Side-chain replacements in a nanobody against a MoaD/ThiS family protein

The target is a MoaD/ThiS family protein from Methanomethylovorans.

Target sequence: MKTSRSENISSTVSLSISMEPSKKQQKRMFFRYGTRYEDVLRELGINQETVILLKDGELVPLDEVASSGNLSIKKITSQG

Starting nanobody, numbered sequentially along the chain: EVQLVESGGGLVQPGGSLRLSCAASGYTESIKVMGWYRQAPGKGREFVAAIDRGGNTDYADSVKGRFTISRDNSKNTVYLQMNSLRAEDTAVYYCAAPGPYIDDDDYWGQGTQVTVSS

Computed backbone of the complex, before any changes:
Amino acid sequence: MKTSRSENISSTVSLSISMEPSKKQQKRMFFRYGTRYEDVLRELGINQETVILLKDGELVPLDEVASSGNLSIKKITSQG
Amino acid sequence: EVQLVESGGGLVQPGGSLRLSCAASGYTESIKVMGWYRQAPGKGREFVAAIDRGGNTDYADSVKGRFTISRDNSKNTVYLQMNSLRAEDTAVYYCAAPGPYIDDDDYWGQGTQVTVSS
Repeated sequence: MKTSRSENISSTVSLSISMEPSKKQQKRMFFRYGTRYEDVLRELGINQETVILLKDGELVPLDEVASSGNLSIKKITSQG
Repeated sequence: EVQLVESGGGLVQPGGSLRLSCAASGYTESIKVMGWYRQAPGKGREFVAAIDRGGNTDYADSVKGRFTISRDNSKNTVYLQMNSLRAEDTAVYYCAAPGPYIDDDDYWGQGTQVTVSS
């Protein structure tokens, strides 16, 4: 069965997103099921080559399908 | 340049109900998510609930089953229906709208007091 009706209710993920080193409140954002972390970064206006991602404290690859939880985005410094 | 105005706070007995409203005005096209946070005296702000334009919702565990967030897209207004209120729900409730990009500032209302007192 194609998933056009029931998936809208049960097929989104909720991410609480923060970017280090920022002290701003985490942004709560919603994405459709199947969204990859690289797509999340694109929607947030972040160049994926400049960051690494931690999902609930664990490093995740950019092409992994996102799941709900806390996403920390850490900048990669060229001096460090 | 978005303004958020909360209303509906007040004093209520435990077990009672209140409905908060948050009206957004200004350049609201930039708002993808609206939500509620709360701050009790001497504590930091904590997340309560959020809703996006499509009606997807998320809630803090402490309020699941008691609070319901909803929105009226025609009025750029979100609502927080608070049922089975407890003393622990006493706080200033803030409406917030995160900016769409990571570097954008978020928008905050001035807050509305909710007091649950037996």

All structures and changes in binding described here are computational predictions, with nothing measured at the bench.

The first round makes N56W in the nanobody's CDR2, where the asparagine hydrogen-bonds to target T12 and rests against both T12 and F30. The replacement is expected to hurt. The variant cannot be placed reliably on the target, perhaps because an indole is too large to stand in for a small polar amide.

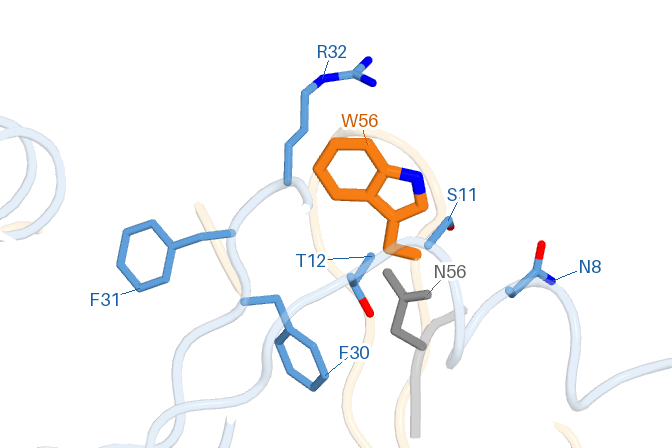
N56W near target T12, F30 and R32, with the old side chain in gray, the new one in orange and target residues in blue. Only one of the repeated predictions is pictured each time, with dashes for its possible hydrogen bonds; some don't hold up in repeat predictions, and the text doesn't count them.

D105P changes a CDR3 aspartate that forms a salt bridge with target K24. The modelled interface deteriorates, and the binding geometry becomes uncertain. Proline both removes the charge and restricts the backbone, and either could unsettle the loop.

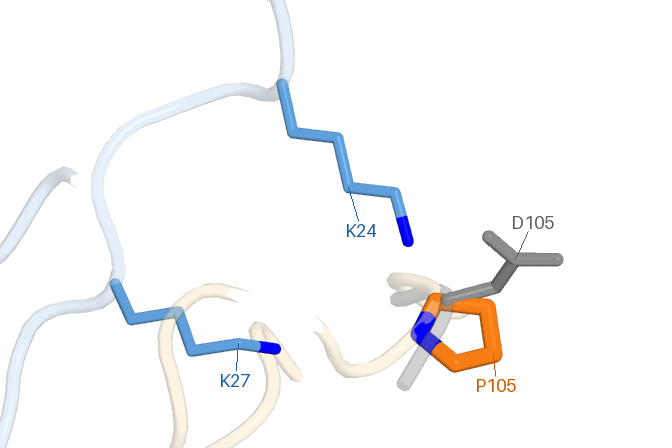
D105P laid onto the earlier design's pose, beside target K24 and K27.

In the same loop, D103N alters a residue whose backbone hydrogen-bonds to target K24. The computed effect is neutral, so the starting design remains the running best. The asparagine only grazes K24, which suggests that neither that bond nor the negative charge is essential.

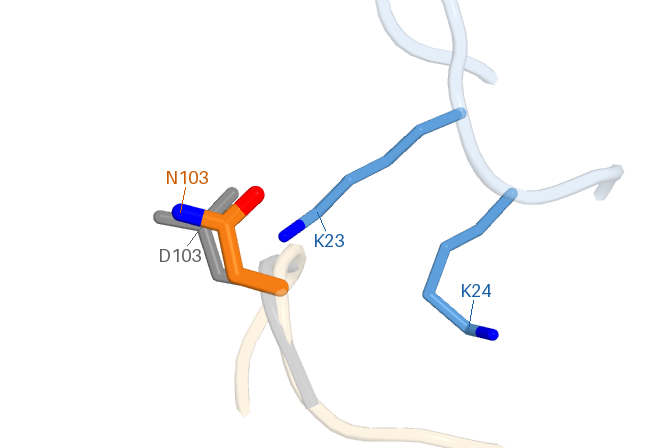
D103N beside target K23 and K24.

T57Y enlarges a CDR2 residue that just brushes target F30. The modelled interface is essentially unchanged, and threonine stays. Tyrosine makes no closer contact with F30, so the added ring seems to go unused.

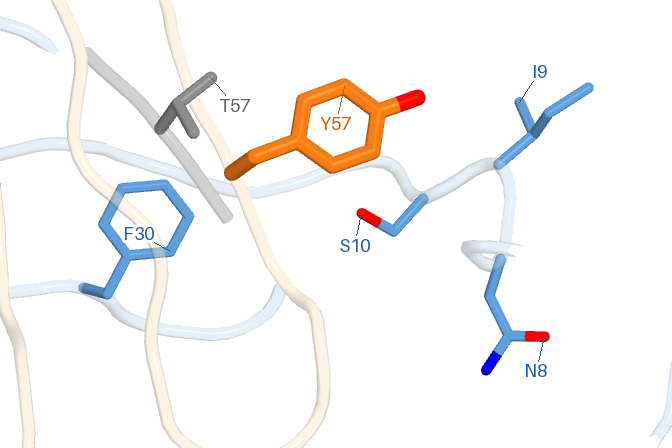
T57Y with target N8, I9, S10 and F30.

D103K returns to the aspartate whose backbone bonds to target K24. It is computed to be unfavorable, with no dependable placement of the nanobody. Since asparagine is tolerated, the likely trouble is the arrival of a long, positive side chain near the target's lysines.

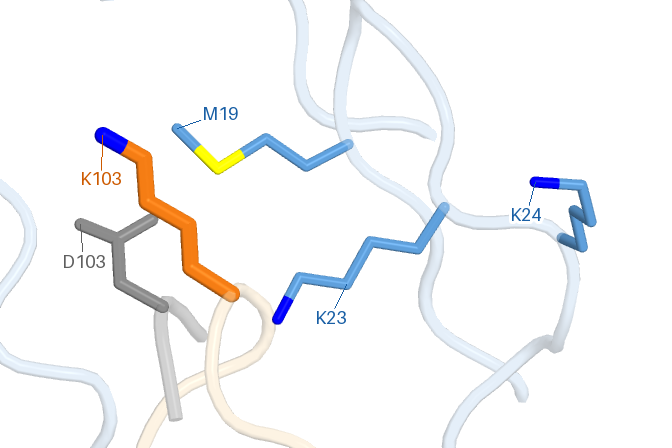
D103K near target M19, K23 and K24.

G99R gives a side chain to a CDR3 glycine in marginal contact with target K27. This is expected to help, and the variant becomes the running best. R99 hydrogen-bonds to K27 through its own backbone, so the benefit may come from shaping a loop that glycine leaves flexible.

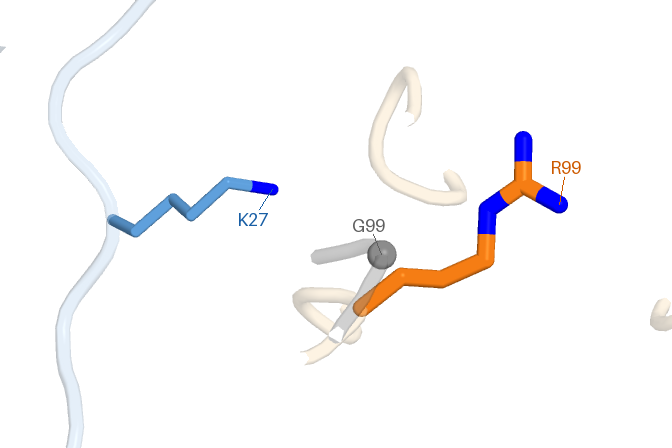
G99R beside target K27.

Next door, P98W replaces a proline lying against target K27. The modelled interface improves, and P98W is carried forward with G99R. The tryptophan lies along target K27 and R28 and hydrogen-bonds to the R28 backbone. An indole suits the long aliphatic stems of these basic residues, which probably outweighs the losses nearby: the backbone bonds from binder R99 and D104 to target K27, and the salt bridge from binder D105 to target K24.

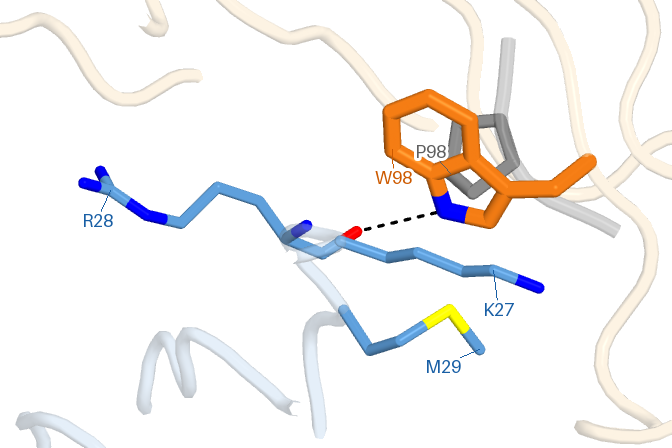
P98W with target K27, R28 and M29.

D52L replaces a CDR2 aspartate that sits against target F30. It is computed to be strongly unfavorable, and no trustworthy complex emerges. Leucine looks like a natural partner for phenylalanine, but the aspartate may also support the CDR2 turn, a role its target contacts would not reveal.

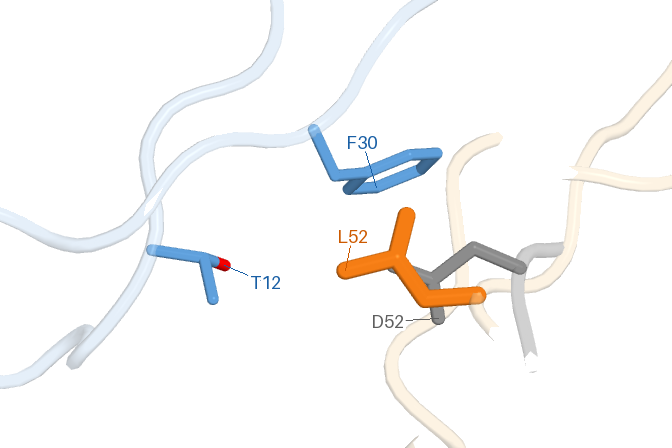
D52L near target T12 and F30.

The next round combines T57I/D105P. Binder T57 skims target F30, while D105 now has no consistent partner on the target. The modelled interface deteriorates sharply, leaving the nanobody's position in doubt. Proline is the likelier culprit, given its earlier result alone, and with the salt bridge already gone, backbone restriction is a plausible cause. A contribution from the isoleucine cannot be excluded.

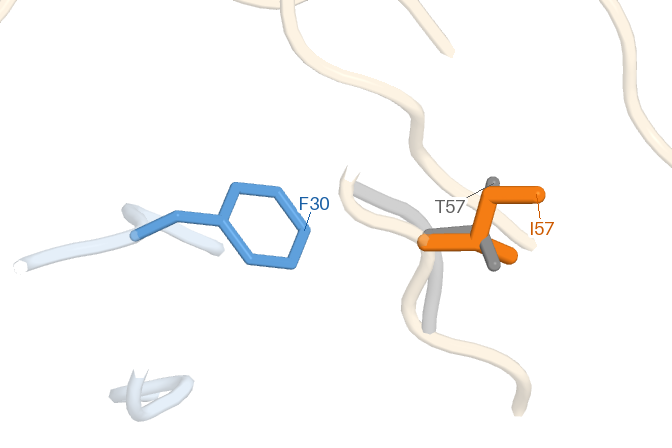
T57I laid onto the earlier design's pose, beside target F30.

Y101K/I102W changes two neighbors in CDR3. Y101 touches target G45, while I102 sits among target M19, K27 and I46 and shares a main-chain hydrogen bond with L44. The pair is computed to be favorable and joins the running best. K101 leans on target L44. W102 keeps the isoleucine's contacts, extends to target I17, S18 and K24, and bonds to K24 through its backbone. Binder D106 also gains a salt bridge with that lysine. The larger ring plausibly fills this partly hydrophobic patch better, though neither replacement is tested alone.

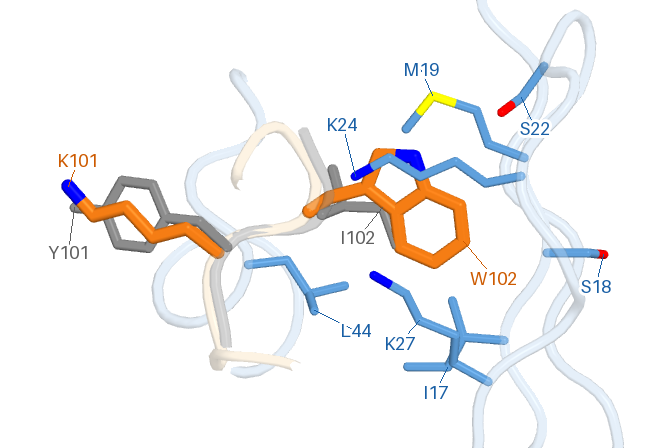
Y101K/I102W with target I17, S18, M19, K24, K27 and L44.

A50L/W102D alters that tryptophan, with its broad contacts around target M19 and I46, together with a CDR2 alanine that meets target R28 and F30. The combination is expected to hurt badly, and the model finds no convincing arrangement. Leucine may crowd the alanine's site, aspartate may be a poor match for the nonpolar patch, or both.

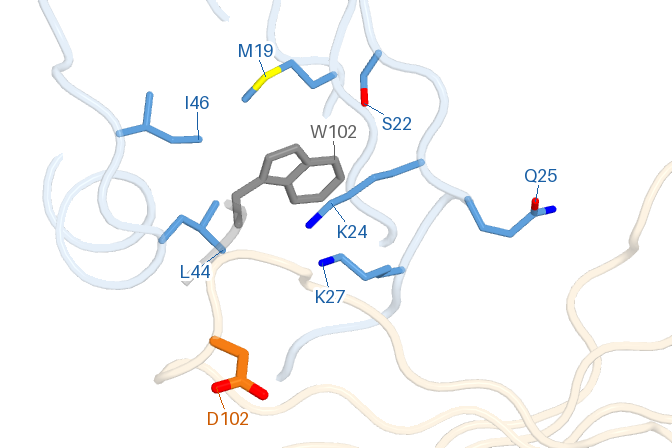
W102D laid onto the earlier design's pose, among target M19, K24, K27, L44 and I46.

T57V swaps a hydroxyl for a methyl on the binder residue at the fringe of target F30. It is expected neither to help nor to hurt and is not kept. Valine stays as peripheral as threonine and tyrosine, so this side chain appears to contribute little.

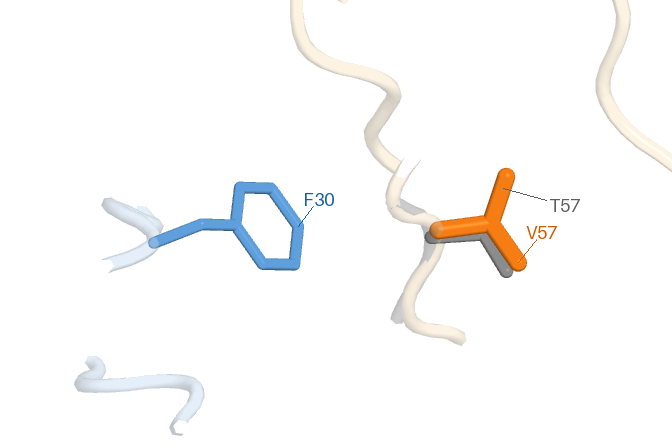
T57V beside target F30.

In CDR1, V33A trims a valine that presses on target F30. The modelled interface deteriorates. Alanine makes no lasting contact, and other binder residues lose theirs: W98 its packing with target R28, K101 its contact with target L44, and D106 its salt bridge with target K24. The valine's bulk may therefore help seat CDR3 as well.

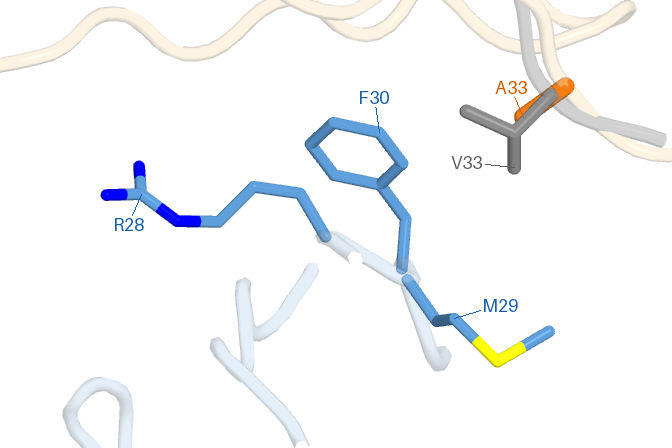
V33A with target R28, M29 and F30.

D58G/P100I spans two loops. In CDR2, D58 hydrogen-bonds to target S14, lies against S14 and F30, and forms a salt bridge with R28; in CDR3, P100 only grazes target M29, E43 and L44. The computed result is about even, so the running best stands. Glycine gives up nearly all the aspartate's interactions, while I100 settles against target M29, F31 and E43. Binder W98 also reaches target M29, but binder V33 and K101 lose their packing. The gains may simply offset the losses.

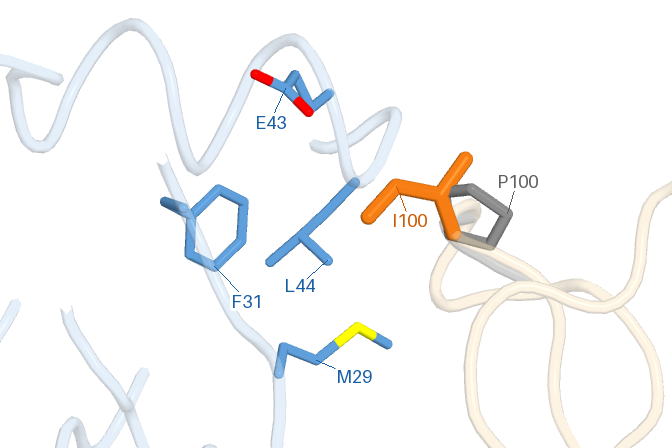
P100I with target M29, F31, E43 and L44.

A50F puts a ring where the binder's alanine meets target R28 and F30. The replacement is computed to be highly unfavorable. Phenylalanine still contacts both, and binder P100 now reaches target E43, but hydrogen bonds disappear between binder N56 and target T12 and between the backbone of framework R45 and target Q25. The extra bulk probably wedges the surfaces out of register.

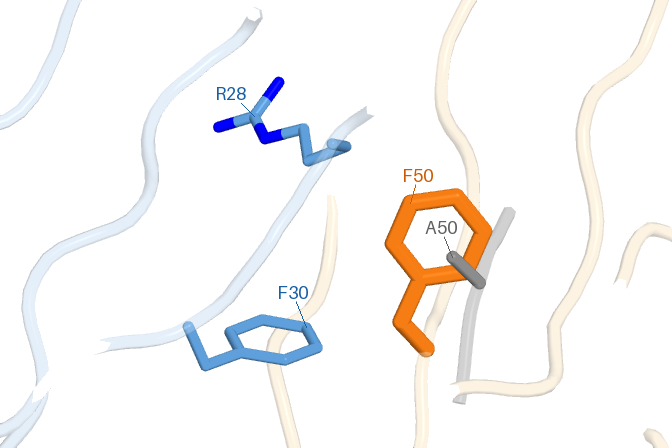
A50F beside target R28 and F30.

A50G removes the methyl group that touches the same target pair, R28 and F30. This is expected to hurt. Glycine retains only a faint contact with F30, and binder W98 stops packing against target R28, although the backbone of binder W102 gains a bond to target K27. Taken with the larger replacements, this suggests a space sized for about one methyl group.

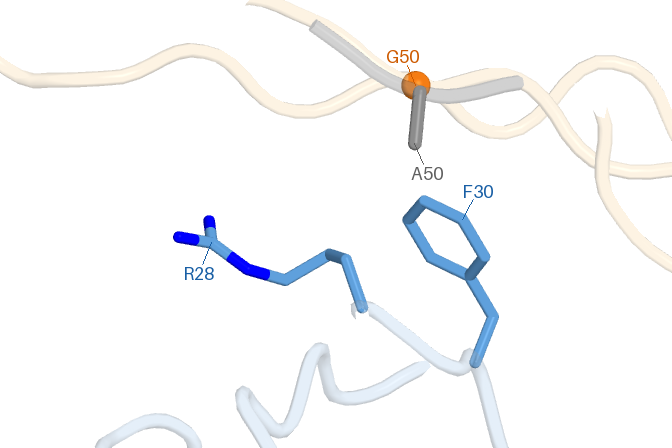
A50G beside target R28 and F30.

D52N/D58T neutralizes two CDR2 aspartates, the first resting on target F30 and the second engaging target S14, R28 and F30. The modelled interface deteriorates greatly. Both new residues touch F30, and T58 hydrogen-bonds to R28, but the salt bridge and the S14 bond are gone. The nanobody shifts, and its A50 parts from target R28. Losing the salt bridge may matter, yet D58G is tolerated alongside P100I whereas D52L alone is damaging, so position 52 may be at least as responsible.

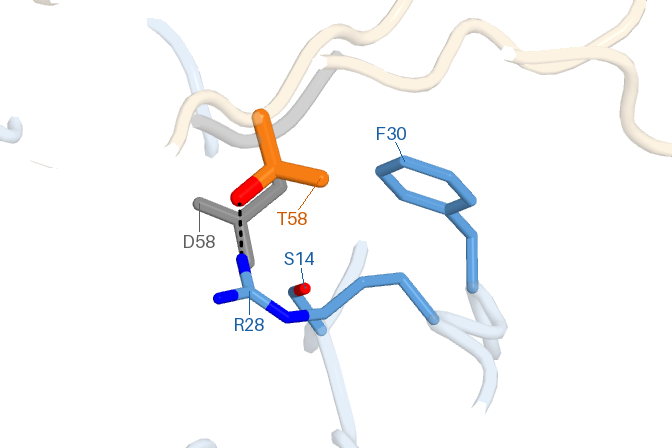
D58T with target S14, R28 and F30.

The best design overall carries P98W/G99R/Y101K/I102W. Its interface is predicted with confidence and is computed to be far more favorable than that of the starting nanobody.

Final sequence: EVQLVESGGGLVQPGGSLRLSCAASGYTESIKVMGWYRQAPGKGREFVAAIDRGGNTDYADSVKGRFTISRDNSKNTVYLQMNSLRAEDTAVYYCAAWRPKWDDDDYWGQGTQVTVSS

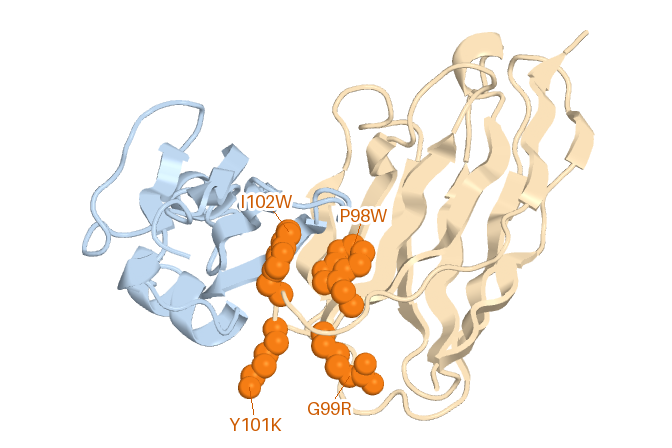
The final complex, with the target in pale blue, the nanobody in pale orange and side chains that differ from the start as orange spheres.

Against this target, the predictions favor large aromatics in CDR3: W98 along target K27 and R28, and W102, introduced together with K101, in the patch around target M19 and I46. They also prefer arginine to glycine at binder position 99. Acidic D106 pairs with target K24 and K27, and the backbone of binder D104 bonds to K24. In the framework, Y37, R45 and W108 surround target Q25 and F47 meets target R28, though none of these is varied.

Around target F30, the predictions favor compact binder side chains: valine at 33, alanine at 50, aspartate at 52 and asparagine at 56, with D58 linking target S14 and R28. Binder position 57 accepts tyrosine or valine without gain. The changes to avoid in the nanobody, on this computed evidence, are added bulk at 50 or 56, trimming at 33 or 50, leucine at 52, lysine at 103 and proline at 105.